The target, a bacterial addiction module antitoxin, poses a mixed chemical problem. Its site combines a strand with helical surfaces where nonpolar side chains lie among charged ones, so a binder must cover hydrophobic surface without leaving buried polar groups unpaired. The binder here is a 115-residue nanobody. All structures and binding effects are computed estimates that await experimental confirmation.

Target sequence: MPYKIIPTPEFIKNVKNLRKKFKNIKTDIENLSLKLENNPTIGTKLSTNTYKIRLKNSDINKGKSGGYRVITYIVNQQNEIILLTIYAKSNQEIITDSEIEKLIDNTNN

Starting nanobody, numbered sequentially rather than by an antibody scheme: QLQLVESGGGLVQAGGSMRLSCAASRNTSFSTMGWHRQAPGKQRELVAKIGLIFPDYADSVKGRFTISRDNTKNTVYLQMNSLKVEDTAVYYCAATVLSTGQTYWGQGTQVTVSS

Modelled complex:
Amino acid sequence: MPYKIIPTPEFIKNVKNLRKKFKNIKTDIENLSLKLENNPTIGTKLSTNTYKIRLKNSDINKGKSGGYRVITYIVNQQNEIILLTIYAKSNQEIITDSEIEKLIDNTNN
Amino acid sequence: QLQLVESGGGLVQAGGSMRLSCAASRNTSFSTMGWHRQAPGKQRELVAKIGLIFPDYADSVKGRFTISRDNTKNTVYLQMNSLKVEDTAVYYCAATVLSTGQTYWGQGTQVTVSS
């Protein structure tokens, strides 16, 4: 059964900021959304229902390892995939467990 | 079966504001949701559409209209400000299902802008 893709306000804000430099981010995210709808567990599992996805940045010539990182949270009861945040690897190496927990807490409100 | 239900139309004076809403009857993922309009004697034209994040607007409404969507409610909104007589039309909601690419249409709501 397909999962519904739901970006958080934090995700939307970050995409808009990244688009200032990376003009093709819209297409990159649309491609990811198609994949996620049918396979919610792509990427590296960080914790229960939380994944990190390496997403190719079409505006740079570095492949997936040099592109974006997308953090997802899967709500199996509702068949929903929450897009918690996105960042470019060039701008941020890691995301902390506390940052992820805060983002998840904000979706539960 | 999937239905789109518009609300919010009516009569408004030029310079005024109006908000349209359109809700889908089923919980599904849409690649795009948007609004088209058809004035008497004219072809239906795109007013605004929004993908997962990014809106696109017809030149004639940029700066005056704002589209937004709430994916948790499967609802798209059109905030129309600084309305002009030429905005008078039947406004149709449209949504394209992500998995199939099929586009569904609402029955339309009349917006009438009087001088």
């Amino acid at each position: 059964m397909p999962y519904k893709i739901i970006p958080t306000p934090e995700f939307i804000k970050n995409v808009k900021n990244l688009r200032k430099k990376f003009k093709n981010i819209k297409t990159d995210i649309e491609n990811l959304s198609l994949k996620l709808e049918n396979n919610p567990t792509i990427g590296t599992k960080l914790s229960t229902n939380t994944y990190k996805i390496r997403l190719k940045n079409s505006d740079i010539n570095k492949g997936k390892s040099g592109g974006y990182r997308v953090i997802t949270y899967i709500v199996n009861q509702q068949n929903e995939i929450i897009l918690l945040t996105i960042y470019a690897k060039s701008n941020q190496e890691i995301i902390t467990d506390s940052e992820i927990e805060k983002l998840i807490d904000n979706t539960n409100n | 079966q999937l239905q789109l239900v518009e609300s919010g139309g009516g009569l408004v004076q030029a310079g005024g504001s109006m908000r349209l809403s359109c809700a889908a009857s089923r919980n599904t993922s849409f690649s795009t949701m948007g609004w088209h309009r058809q004035a008497p004697g004219k072809q239906r034209e795109l007013v605004a559409k929004i993908g997962l994040i990014f809106p696109d607007y017809a030149d004639s409404v940029k700066g005056r209209f704002t589209i937004s969507r709430d994916n948790t409610k499967n609802t798209v909104y059109l905030q129309m400000n600084s309305l002009k007589v030429e905005d008078t039309a039947v406004y149709y909601c449209a949504a394209t299902v992500l998995s199939t690419g099929q586009t569904y249409w609402g029955q339309g709501t009349q917006v009438t802008v009087s001088s």

In the starting model, the binder's CDR2 loop places L52, I53 and F54 against the target, while D56 forms a salt bridge with target K26. N27 in CDR1 and framework residues N71 and N74 hydrogen-bond to target K4, and L98 in CDR3 rests on target L34 and E37. This design is the first lead.

## Candidate 1: D56Y and L98I

With D56Y and L98I, predicted affinity falls. Tyrosine removes the CDR2 charge that pairs with target K26, and isoleucine reshapes the CDR3 side chain lying against target L34 and E37. The candidate cannot be placed reliably on the target, so the lost salt bridge is only a plausible cause.

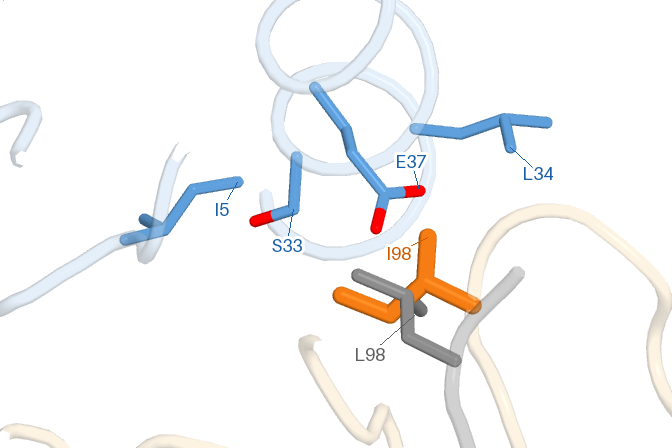
L98I is shown near target I5, S33, L34 and E37, with the old side chain gray, the new one orange and target residues blue. The close-ups each come from a single predicted structure, whose polar contacts are dashed; a bond that most other predictions lack is treated as absent in the text.

## Candidate 2: L52V and F54L

The pair L52V and F54L scores below the current lead. In the lead, L52 touches target P7, and the F54 ring lies against target V15, R19 and K26. Both replacements stay hydrophobic but are smaller and may fill the surface less well, although no dependable binding geometry emerges to confirm this.

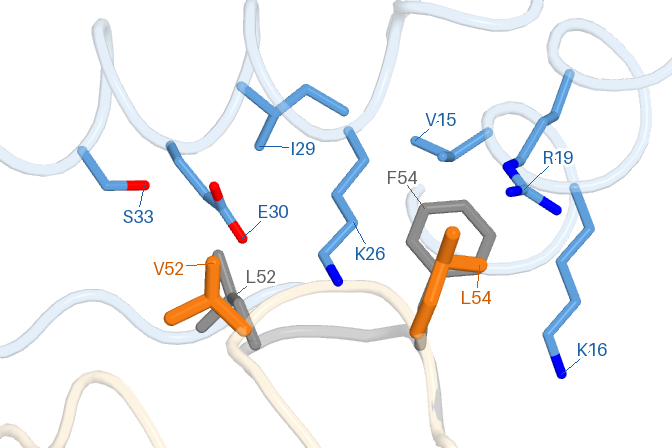
L52V and F54L are overlaid on the earlier pose, near target V15, R19, K26 and I29.

## Candidate 3: S29I and S99R

The modelled interface deteriorates with S29I and S99R. S29 in CDR1 originally grazes target Y3, K4, I5 and E37, and S99 in CDR3 just reaches E37. Arginine could in principle pair with that glutamate, but the new contacts are unresolved. Crowding by either larger side chain is possible.

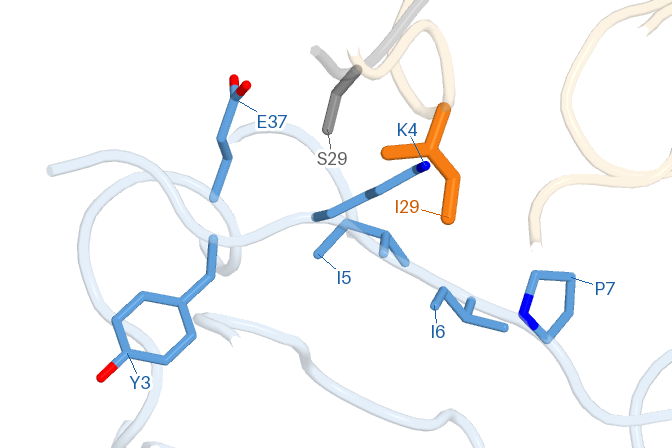
S29I is overlaid on the earlier pose, beside target Y3, K4, I5 and E37.

## Candidate 4: I53Q and F54W

After I53Q and F54W, predicted affinity falls. Glutamine puts a polar amide where I53 meets the nonpolar target residues F11, I12 and V15, and tryptophan enlarges the neighboring ring. Either could disturb CDR2 packing, but the model is too uncertain to distinguish them.

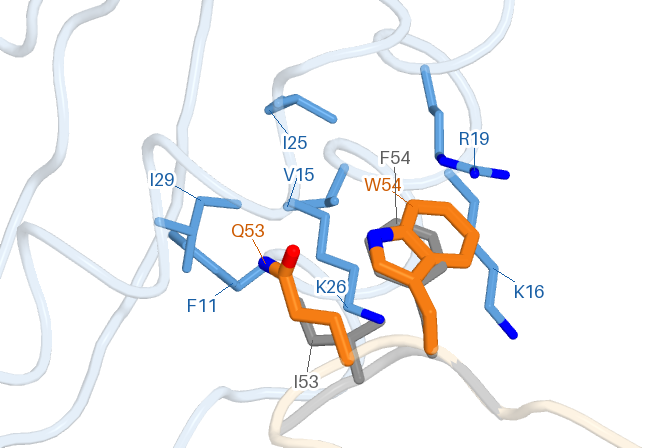
I53Q and F54W are superimposed on the earlier pose, with target F11, V15, R19 and K26.

## Candidate 5: L52F and F54R

Combining L52F with F54R gives a candidate that scores below the current lead. Phenylalanine adds bulk at the contact with target P7, while arginine brings positive charge to a position facing target R19 and K26. Repulsion is a reasonable inference, though the complex has no well-defined arrangement.

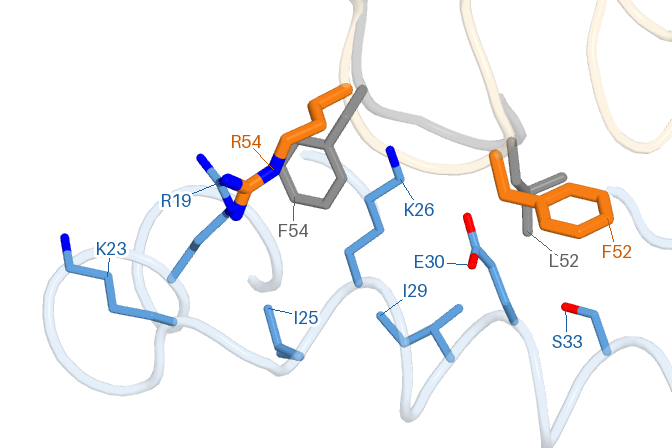
L52F and F54R are laid onto the earlier pose, near target R19, K26, I29 and S33.

## Candidate 6: I53V and S99D

I53V and S99D leave predicted affinity about the same, and neither is kept. The shorter valine only brushes the target F11, I12 and V15 patch, along with K16, and D99 sits against the like-charged target E37. Elsewhere, binder L52 gains contact with target I29, and binder N71 shifts its hydrogen bond from target K4 to the I5 backbone. These adjustments may offset the local costs.

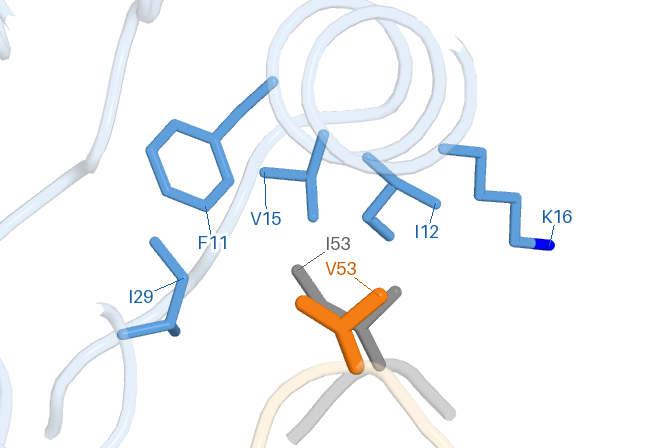
I53V is shown with target F11, I12, V15 and K16.

## Candidate 7: F54K and S99T

With F54K and S99T, the modelled interface deteriorates. Threonine is a modest change near target E37, whereas lysine replaces an aromatic ring with a positive charge beside target R19 and K26. No reliable placement results, but lost packing and repulsion would fit both this candidate and the one carrying F54R.

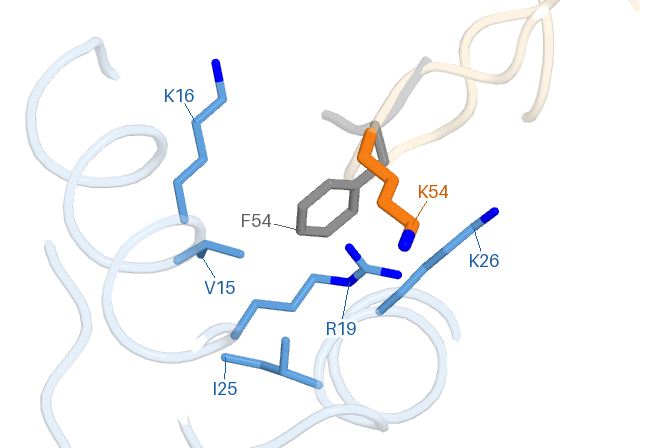
F54K is overlaid on the earlier pose, beside target V15, R19 and K26.

## Candidate 8: T28V and L98V

With T28V and L98V, predicted affinity rises sharply, and this candidate becomes the current lead. T28 in CDR1 only skims target K4, and V28 makes no persistent contact. V98 keeps target L34 but gives up E37.

Nearby, binder N27 trades its hydrogen bond to target K4 for one to the Y3 backbone, while still lying against K4, and binder S29 gains a hydrogen bond to the target I5 backbone. Binder I53 loses its packing with target I12 and V15. Better alignment of CDR1 along the target backbone may explain the gain, but neither mutation can be credited alone.

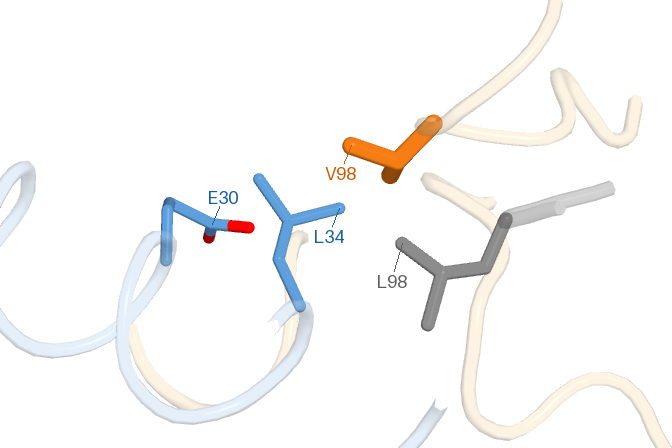
L98V is shown near target E30 and L34, with the old binder laid onto the new pose.

## Candidate 9: N27S and F54H

N27S with F54H scores far below the current lead. Serine may be too short to reach the target Y3 backbone, and histidine is smaller and more polar than the phenylalanine that now covers target V15, R19, I25 and K26. The candidate's own contacts cannot be assigned with confidence.

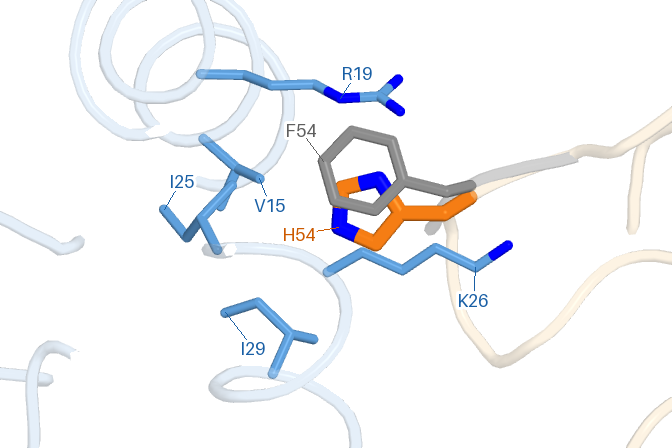
F54H is superimposed on the earlier pose, among target V15, R19, I25 and K26.

## Candidate 10: L52I and D56G

Under L52I and D56G, the modelled interface deteriorates severely. Isoleucine moves the branch point of a side chain fitted against target I5, P7 and I29. Glycine removes the salt bridge to target K26 and may loosen CDR2. Without a trustworthy bound structure, both explanations remain open.

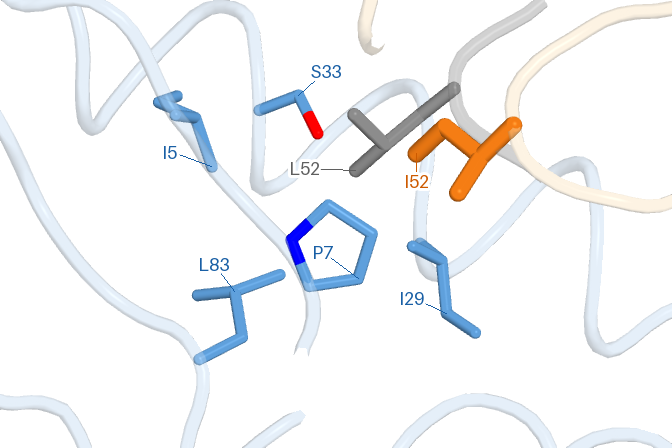
L52I is shown with target I5, P7, I29 and S33.

## Candidate 11: L52M and I53Y

When L52M and I53Y are introduced, predicted affinity falls steeply. Methionine is more flexible than the leucine it replaces, and tyrosine is much larger than I53, which contacts target P7 and F11 in the lead. The new geometry is uncertain, but the result suggests that this patch selects for shape as well as hydrophobicity.

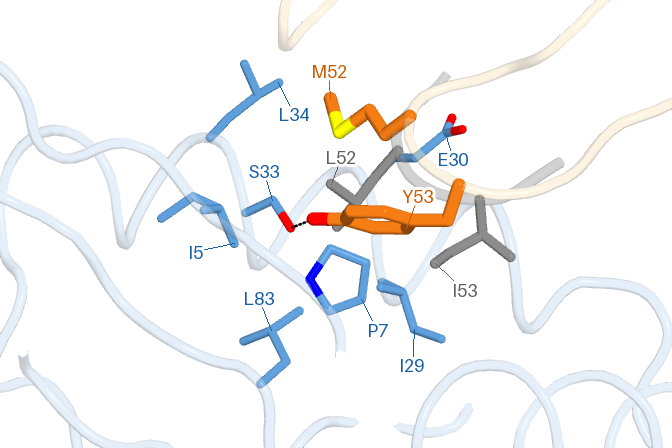
L52M and I53Y appear alongside target I5, P7, I29 and S33.

## Candidate 12: G51S and D56E

The G51S and D56E candidate scores far below the current lead. G51 in CDR2 has no stable target contact, although a side chain there could alter the loop. Glutamate keeps the charge that pairs with target K26 but carries it farther out. The model settles on no clear arrangement, so contacts do not explain the loss.

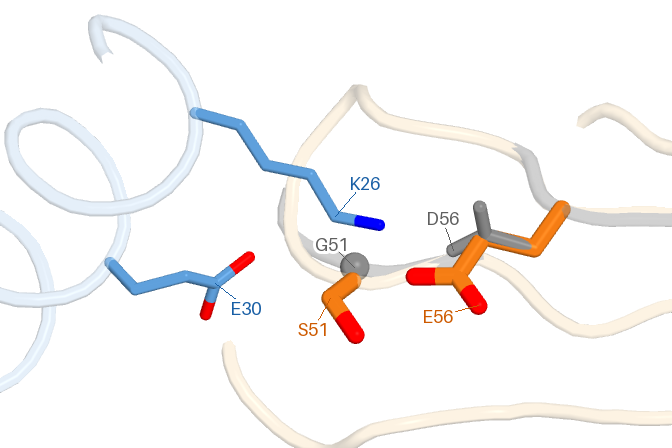
G51S and D56E are overlaid on the earlier pose, near target K26 and E30.

## Candidate 13: N27D and L52I

N27D and L52I produce a large fall in predicted affinity. D27 forms a salt bridge with target K4 but lacks the hydrogen bond to the Y3 backbone. I52 keeps target I29 and reaches S33, leaving I5 and P7. Binder I53 exchanges target F11 for I12 and V15, and binder F54 adds target I29. The new charge pair apparently cannot make up for the contacts lost along the strand.

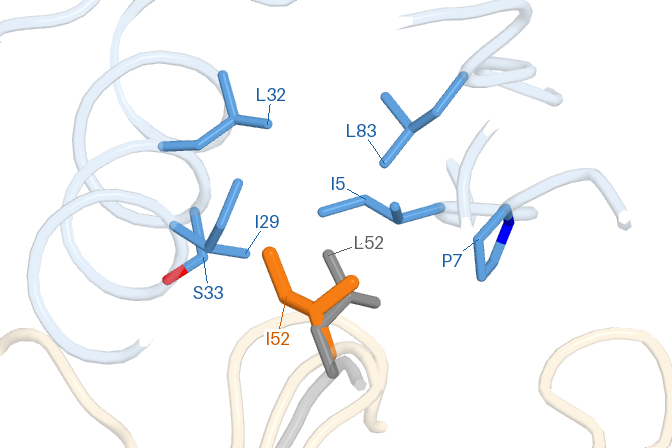
L52I is shown among target I5, P7, I29, L32 and S33.

## Candidate 14: N27W and F30R

With N27W and F30R, the modelled interface deteriorates markedly. W27 still touches target K4 but loses the Y3 backbone bond. F30 in CDR1 spans target I5, S33, L36 and E37, whereas R30 lies against L34 and E37, forming a salt bridge and a backbone hydrogen bond with the latter. Binder S29 also loses its packing with target K4 and I5 and its backbone bond, suggesting that CDR1 has slipped from the strand.

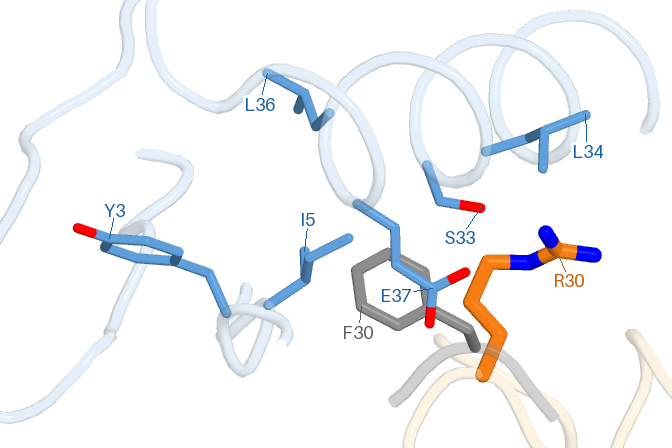
F30R is shown with target I5, S33, L34, L36 and E37.

## Candidate 15: L52V and D56Q

Together, L52V and D56Q score far below the current lead. Valine shortens the side chain that reaches target I5, P7 and I29, and neutral glutamine cannot form a salt bridge with target K26. Although the new contacts are undetermined, the result agrees with earlier losses involving these positions.

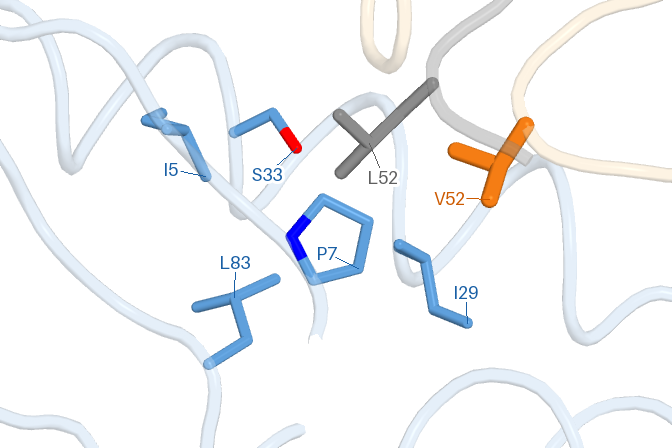
L52V appears beside target I5, P7, I29 and S33.

## Candidate 16: S31A and V98L

With S31A and V98L, the modelled interface improves, and this candidate becomes the current lead. Neither serine nor alanine at CDR1 position 31 contacts the target steadily, and the restored L98 touches target L34 just as valine does. The contacts do not explain the gain, which could come from either mutation.

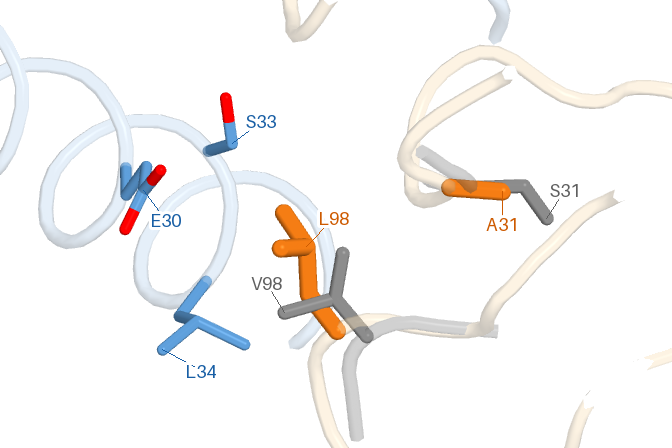
S31A and V98L are shown near target E30, S33 and L34.

## Candidate 17: N27Q and S99Q

After N27Q and S99Q, predicted affinity falls sharply. Q27 retains an amide and touches target P2 and K4, but no longer bonds to the Y3 backbone. Q99 remains peripheral, brushing target N38 as well as L34 and E37, while binder I53 exchanges target P7 for V15. The extra methylene at position 27 may misplace the amide.

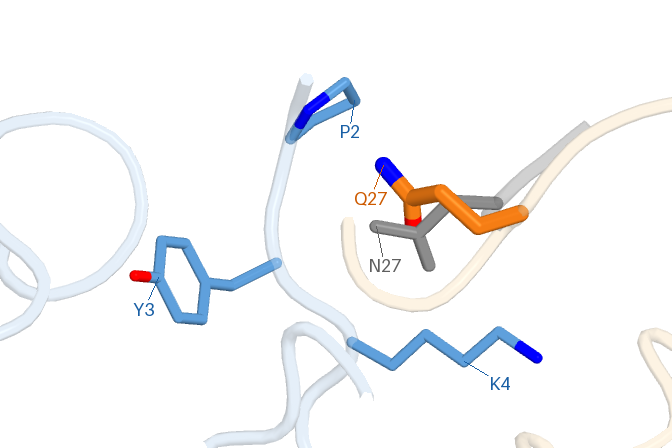
N27Q is shown beside target P2, Y3 and K4.

## Candidate 18: N27I and S99H

The combination of N27I and S99H scores far below the current lead. I27 lies against target P2 and K4, but its side chain cannot hydrogen-bond to Y3. H99 meets target E37 more fully than serine does, and binder I53 again trades target P7 for V15. Added packing seems a poor substitute for the backbone bond.

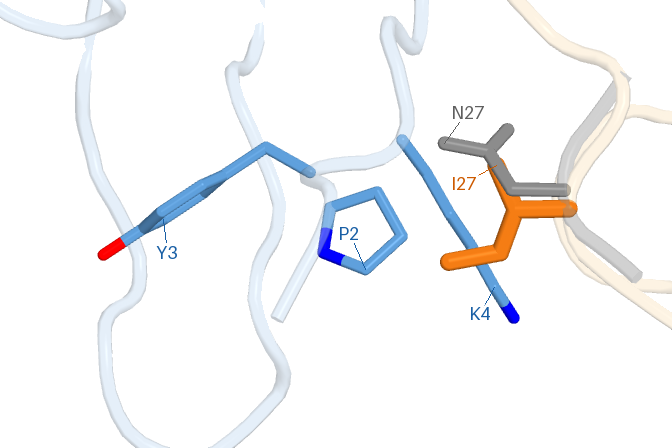
N27I appears with target P2, Y3 and K4.

## Candidate 19: F30L and D56E

With F30L and D56E, the modelled interface deteriorates greatly. Leucine removes the ring spanning target I5, S33, L36 and E37, and glutamate lengthens the partner of target K26. No credible bound geometry is obtained. Both candidates carrying D56E fare poorly, which hints that length matters there, though each also carries another mutation.

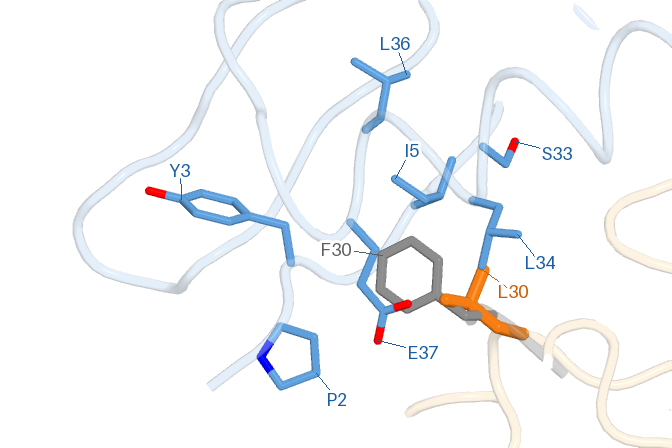
F30L is shown among target I5, S33, L36 and E37.

## The resulting design

The best design overall is candidate 16: QLQLVESGGGLVQAGGSMRLSCAASRNVSFATMGWHRQAPGKQRELVAKIGLIFPDYADSVKGRFTISRDNTKNTVYLQMNSLKVEDTAVYYCAATVLSTGQTYWGQGTQVTVSS

It scores far above the starting nanobody, and its predicted interface is moderately confident. Because position 98 returns to leucine, it differs from the start only by T28V and S31A. Neither residue contacts the target steadily, so their joint benefit is probably indirect, perhaps through the conformation of CDR1.

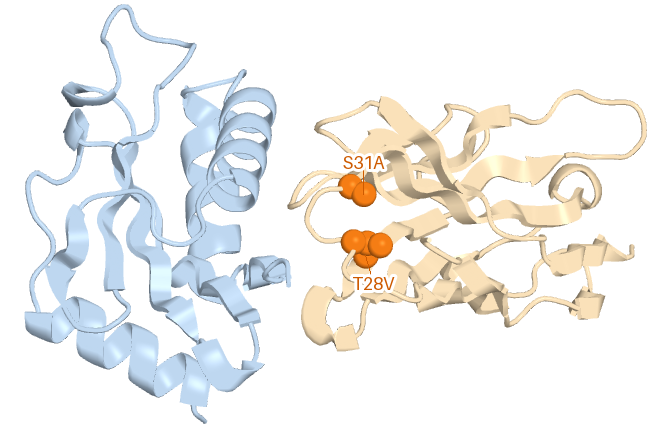
The final complex is shown with the target pale blue, the binder pale orange and the side chains that differ from the start as orange spheres.

## What the predictions favor

Along the target strand, the predictions favor compact polar side chains that reach the backbone. Binder N27 bonds to target Y3, and binder S29 and N71 bond to target I5, supported by framework T72 at target K4 and I6. An aromatic ring at binder position 30 bridges the strand and the adjacent helix.

In CDR2, the preferred pattern is leucine at 52 against target I5, P7 and I29, a branched aliphatic residue at 53 against target P7, F11 and I12, phenylalanine at 54 against target V15, R19, I25 and K26, and aspartate at 56 paired with K26. In CDR3, leucine or valine at 98 covers target L34.

Since the mutations come in pairs, individual preferences remain inferences. The predictions nevertheless argue against replacing binder N27 or F30, reshaping L52, changing the F54 ring or putting positive charge there, and altering the charge or length of D56. They also disfavor new salt bridges gained at the expense of hydrogen bonds to the target strand.